The target is a DUF3168 domain-containing protein. Its binding site runs from an acidic helix face across a short strand and the neighbouring loops, and the binder is a three-helix minibinder of 65 residues. All structures and outcomes here are predictions, not measurements.

Target sequence: MNVAERALQLKNKVFEALETDPALLLLADPANIFELAVPIGIKSKPAYIVVQELDYRTTKWADGKPIKDSAVYQIDVYNDSSCDQILAAVIGVMNRMDFQTGILINDFLKDEGLIRKGRRFEANILI

Starting binder: SYPALIEVVRRVAEAAEPSPEKDRLMAEFRRVVRENPGGSPGAEEALHSLARQLKNLYAEQLAAQ

Predicted complex (target, then binder):
């Protein structure tokens, strides 16, 4: 399994964890969890969750074989009111997957009337 | 879990409008579930792919409006 296939495997696990988490299911529709961006012209109501794989690379080898990868993700919540409970649930999911929570991203999208709040997440994956 | 992932695919499918491409994706979904009643790593991978393709189809339909 090459590095790209391992990265896809992790992404599938991240999406499944977010889409099936009981706390998140109370707060957001799994159909509103997107890769890269909220679709232009979206008709469903917020909240939206956007998952971005920012980096995936091998960081350690033994006998020329990969033994450790590093992953960096960013997950943003967009909502017409507070993002705080939703982001807390997202952090819970990612921490249970052994991601460490990193830098906070906080923004107000005046043109859309949306609050954006997100976090970066980093994990080491043993192969 | 496998049942929860099946429900995710159904939920995501509700967002997309009827189309020949949706019919093809839903036929594949029904085939995967029928052939894998207890699940498998391959079946789960296929369901992840289907959910992603259905979300992409929805995004494409929105862009065309």
């Amino acid at each position: 399994m090459n590095v790209a296939e391992r990265a896809l495997q992790l992404k599938n696990k991240v999406f499944e964890a977010l889409e099936t988490d009981p706390a998140l299911l109370l707060l957001a529709d799994p159909a509103n969890i997107f890769e890269l961006a909220v679709p232009i012209g979206i008709k469903s109501k917020p909240a939206y969750i956007v998952v971005q794989e920012l980096d995936y690379r091998t960081t350690k080898w033994a006998d020329g074989k990969p033994i450790k990868d590093s992953a960096v993700y960013q997950i943003d919540v967009y909502n017409d009111s507070s993002c705080d409970q939703i982001l807390a649930a997202v952090i819970g999911v990612m921490n249970r997957m052994d991601f460490q929570t990193g830098i906070l991203i906080n923004d107000f999208l005046k043109d859309e009337g949306l609050i954006r709040k997100g976090r970066r997440f980093e994990a080491n994956i043993l192969i | 879990s496998y049942p929860a992932l099946i429900e995710v695919v159904r939920r995501v499918a509700e967002a997309a409008e009827p189309s020949p491409e949706k019919d093809r994706l839903m036929a594949e979904f029904r085939r995967v579930v029928r052939e894998n009643p207890g699940g498998s790593p391959g079946a789960e991978e296929a369901l992840h792919s289907l959910a992603r393709q259905l979300k992409n189809l929805y995004a494409e339909q929105l862009a065309a409006q």

At the start, binder helix 1 lays A4 and V8 against target T20 and E19, and pairs R11 with target D29. Along helix 3, H48 and R52 meet the target helix, K55 bridges target E19 and the backbone of P30 and I33, and A59 and L62 rest on the target loop spanning P39 to K43. Each mutant is made from the best design so far, and all substitutions are in the binder.

Under R11Y and A63I, predicted binding to the target is impaired. Binder R11 forms a salt bridge with target D29, whereas A63 only grazes target I40. Tyrosine cannot supply that charge, a plausible cost, but the mutant has no reliable placement and neither substitution is tested alone.

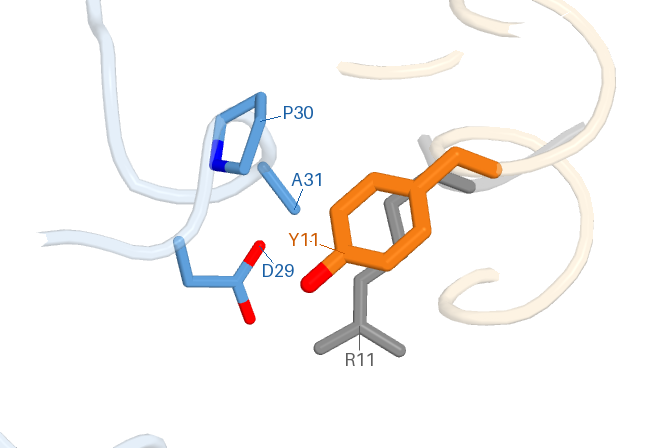
R11Y beside target D29, P30 and A31, with the old side chain gray, the new one orange and target residues blue. The close-ups each come from a single predicted structure, whose polar contacts are dashed; a bond that most other predictions lack is treated as absent in the text.

After V8P and L62F, the binder is expected to lose affinity. V8 normally sits against target E19, and L62 against target G41, I42 and K43. Proline may distort helix 1 and phenylalanine may fit the loop poorly, though the new complex is too uncertain to tell.

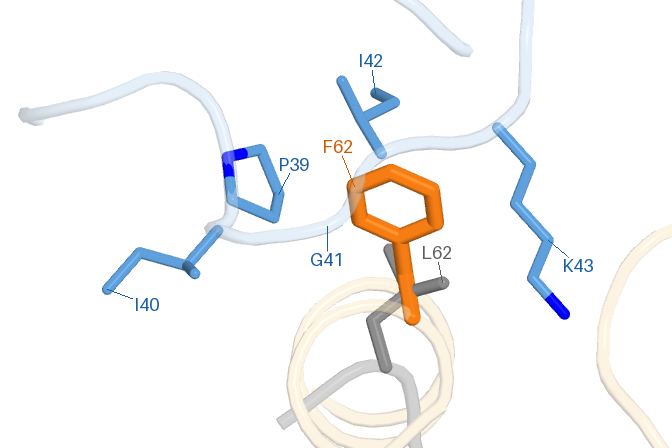
L62F laid onto the earlier pose, beside target P39 through K43.

K55N with L62M likely makes a looser binder in the model. Asparagine is neutral and probably too short to reproduce the lysine's salt bridge to target E19 and its hydrogen bonds to the target backbone. With no dependable pose, the methionine's share remains unknown.

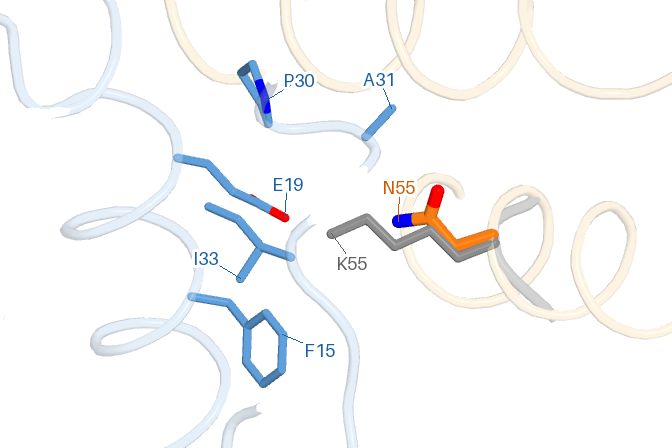
K55N laid onto the earlier pose, near target E19, P30 and I33.

The model estimates that A16V and Y58R together boost binding. Where Y58 only brushes the target loop, R58 hydrogen-bonds to target N32, S44 and the backbone of A31, although binder L62 loses its packing against target K43. Arginine's reach and multiple donors seem to suit this polar patch. Binder position 16 makes no steady contact either way, but an indirect contribution is possible. Both substitutions are carried forward.

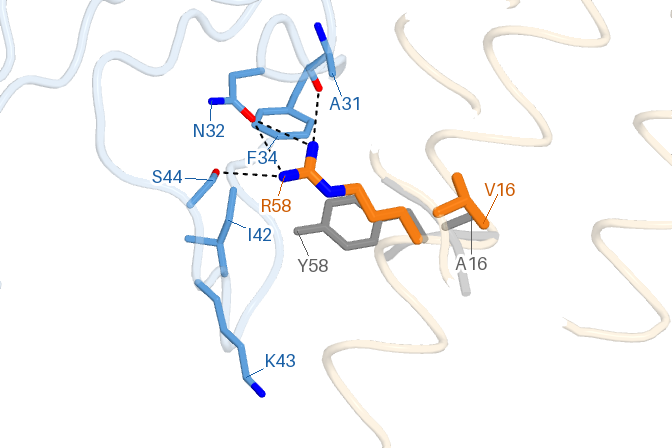
Y58R and A16V, with target A31, N32 and S44 among the residues drawn.

If the binder takes on R34A and A51I, its predicted engagement is greatly enhanced. The contacts hardly explain so large a gain: position 34 has no steady partner before or after, and I51 gains only a glancing touch on target E19. The pair might stabilize the helical bundle. Both are kept.

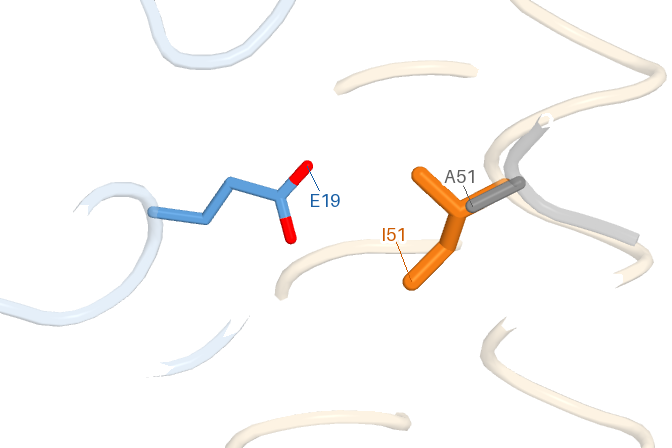
A51I next to target E19.

Computed binding under I51P is impaired. Proline grazes target E19 much as isoleucine does, but the backbone hydrogen bond from binder S1 to target E16 disappears. Lacking an amide hydrogen, proline probably disturbs the middle of helix 3, which carries much of the interface. I51 stays.

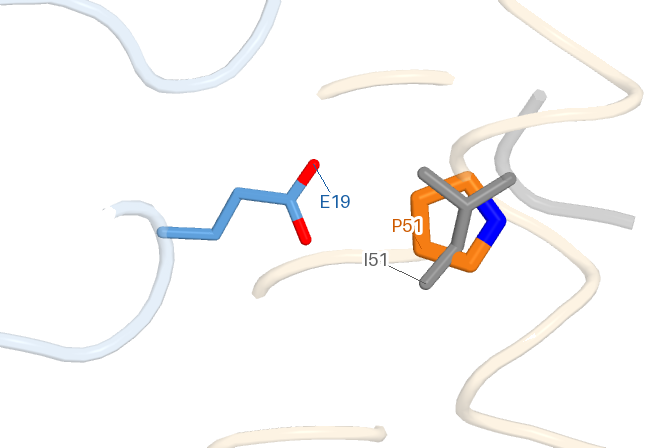
I51P next to target E19.

After V8R and K55R, the model shows a large loss in affinity. The binder adopts a different pose, with R8 against target A31 instead of E19. R55 keeps the salt bridge to target E19 and meets F15, but gives up the backbone bonds to target P30 and I33 and the packing against A31. The bulkier pair may not fit the original arrangement, and is dropped.

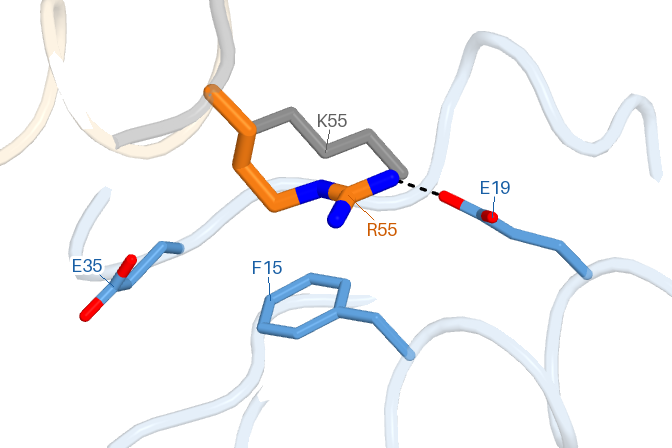
K55R with the old binder laid onto the new pose, near target F15, E19 and E35.

S1R with R58N is predicted to make a far looser binder. Neither new residue holds a steady contact, so the bond from S1 to target E16 and those from R58 to target A31, N32 and S44 all go. The pose shifts, and helix 1 loses packing against the target helix. Asparagine presumably lacks the reach needed at 58, though the two effects cannot be separated.

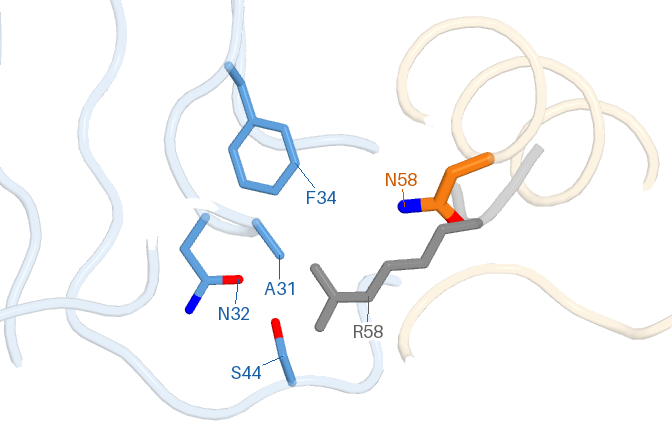
R58N with target A31, N32, F34 and S44.

By the model's estimate, H48R and I51L sharply diminish binding. R48 gains a salt bridge to target E16 but loses the histidine's packing against target N12, and binder K55 comes off target A31. L51, like isoleucine, just skims target E19. Charge pairing apparently cannot make up for a changed shape at one or both positions.

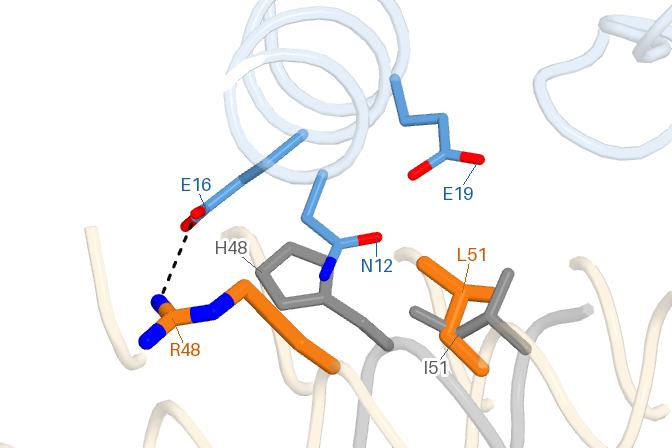
H48R and I51L facing target N12, E16 and E19.

If the binder takes on A15P, its modelled engagement is about the same. Proline settles more closely against target A31, while binder K55 loses its contact there. Position 15 ends helix 1, where proline may do little harm. The best design so far keeps its alanine.

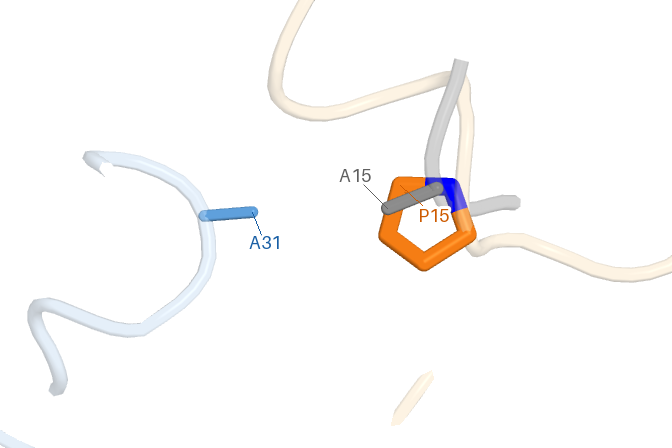
A15P beside target A31.

Predicted binding under I6R is improved. Neither side chain at this helix 1 position steadily touches the target, and binder K55 loses its packing against target A31, so the contacts offer no explanation. Added positive charge might favor approach to an acidic site. R6 is carried forward.

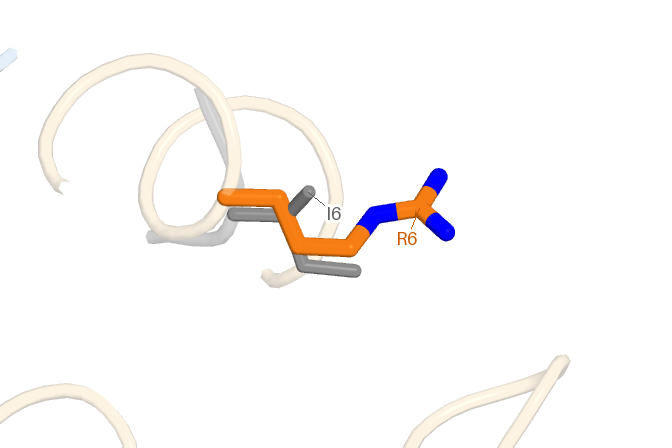
I6R, with no target residue close enough to be drawn.

After H48P and A63L, the binder is expected to lose affinity relative to the best design so far. H48 packs against target N12 and E16 and hydrogen-bonds to the latter, whereas proline scarcely reaches E16. L63 loses alanine's faint contact with target I40. Binder R52 and A59 also release target N12 and P39, consistent with a disturbed helix 3.

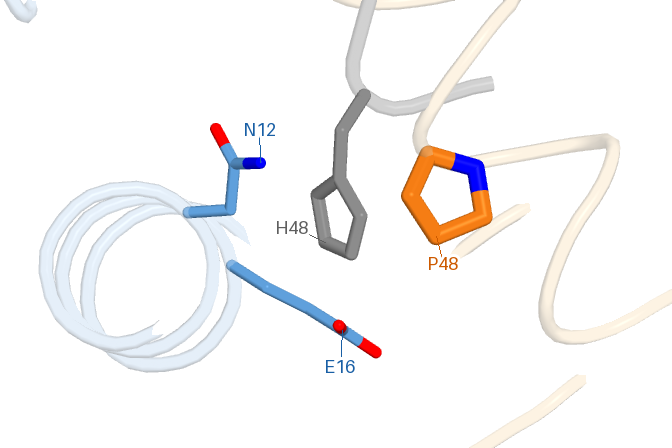
H48P facing target N12 and E16.

D23E with K55R likely loosens the modelled complex. Position 23, on helix 2, has no steady target contact in either form. This time R55 retains the lysine's polar contacts and adds packing against target F15. Despite some gains elsewhere, binder S1, A4 and L5 lose their hold on target E16 and T20, so accommodating arginine may displace the start of helix 1.

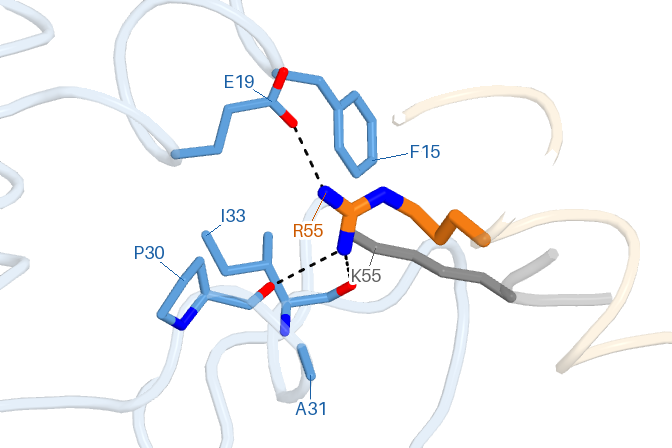
K55R among target F15, E19, P30, A31 and I33.

The calculation estimates that L5N and A15Y diminish binding. N5 trades packing against target E16 for a hydrogen bond, and Y15 bonds to target D29 while lying against D29, A31 and S44. Meanwhile binder S1 releases target E16, and H48 releases target N12. The new polar contacts, which compete with water, may not repay those losses.

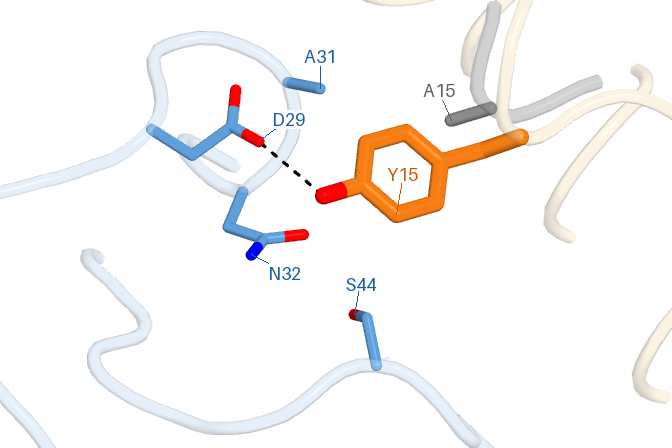
A15Y with target D29, A31, N32 and S44.

With H48Q alone, predicted engagement is impaired. Glutamine preserves both the hydrogen bond and the packing at target E16, but misses target N12. Farther along helix 3, A59 and L62 lose target P39 and G41. This suggests that the histidine ring contributes a fit across two target residues, beyond its hydrogen bond.

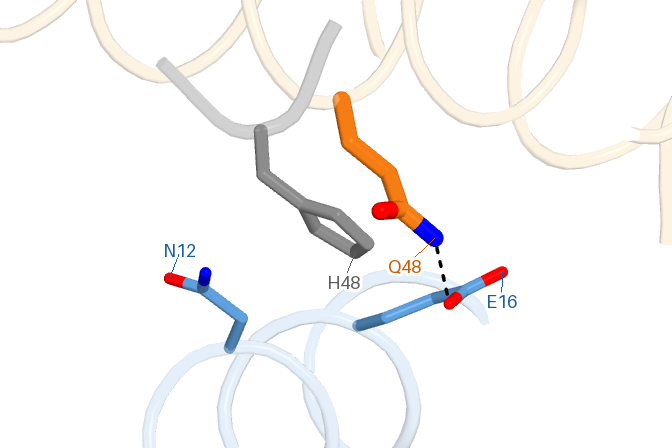
H48Q facing target N12 and E16.

Computed binding under L62E is essentially preserved. Leucine lies against target P39, G41 and I42, while glutamate lies against I42 and K43 and bonds to the K43 backbone. Binder Q65 loses its own bond to that lysine. The exchange looks even, and L62 stays.

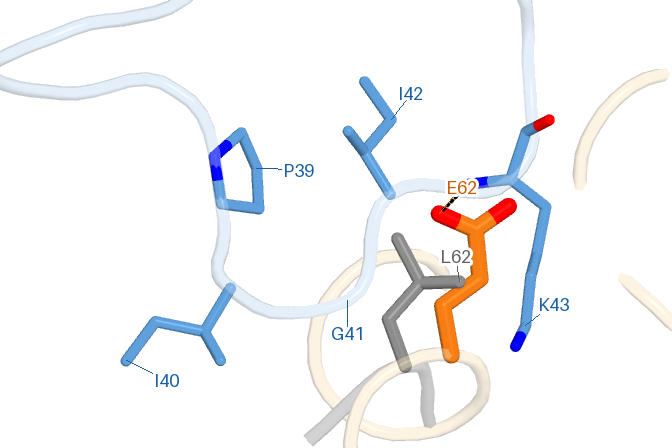
L62E along target P39 through K43.

After S1Q and H48Y, predicted affinity falls steeply. Both positions lose their hydrogen bonds to target E16. Tyrosine rests on target E16 and T20 rather than N12, and binder R52 also loses its bond to target N12. The larger ring may push the helices out of register, though S1Q could contribute too.

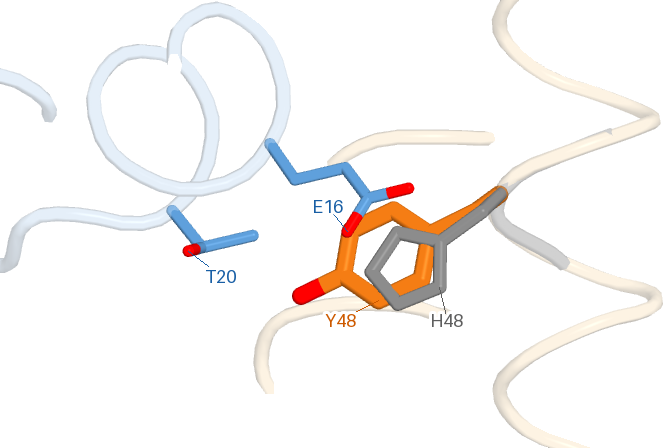
H48Y with the old binder laid onto the new pose, beside target E16 and T20.

R52E with Q65L is expected to make a much looser binder. The original residues hydrogen-bond to target N12 and K43, respectively. Glutamate brings negative charge toward an acidic helix, and leucine's side chain cannot hydrogen-bond. Either could matter, but the mutant cannot be placed with confidence.

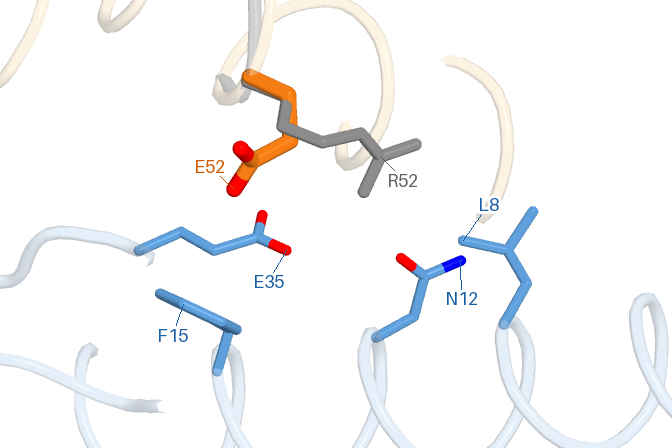
R52E laid onto the earlier pose, near target L8, N12, F15 and E35.

The best design overall carries I6R, A16V, R34A, A51I and Y58R. It is predicted to bind far better than the starting binder, with a confidently modelled interface.

Final binder: SYPALREVVRRVAEAVEPSPEKDRLMAEFRRVVAENPGGSPGAEEALHSLIRQLKNLRAEQLAAQ

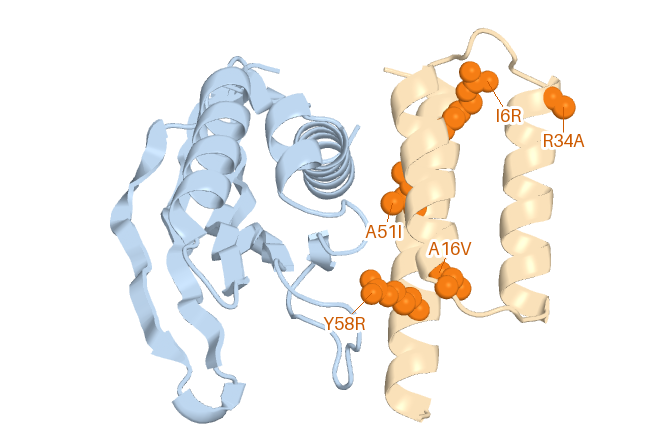
The final complex, with the target pale blue, the binder pale orange and side chains that differ from the start as orange spheres.

For this target, the predictions favor a row of hydrogen-bond donors along binder helix 3: histidine at 48 spanning target N12 and E16, arginine at 52 reaching target N12, lysine at 55 joining target E19 to the P30 and I33 backbone, and arginine at 58 engaging target A31, N32 and S44. Helix 1 supports them with nonpolar side chains at 4, 5 and 8 and with R11 opposite target D29. The predictions also favor R6 and the A34 and I51 pair in the binder, despite little or no direct contact. Many of these preferences rest on paired substitutions, so individual shares are uncertain.

The modelled binder tolerates proline at 15 and glutamate at 62. The predictions argue against proline within the contacting helices, short neutral side chains at 55 or 58, arginine at 55, negative charge at 52, and every replacement tried for H48. Extra contacts alone are a poor guide, since several mutants gain them while losing the existing fit against the target helix.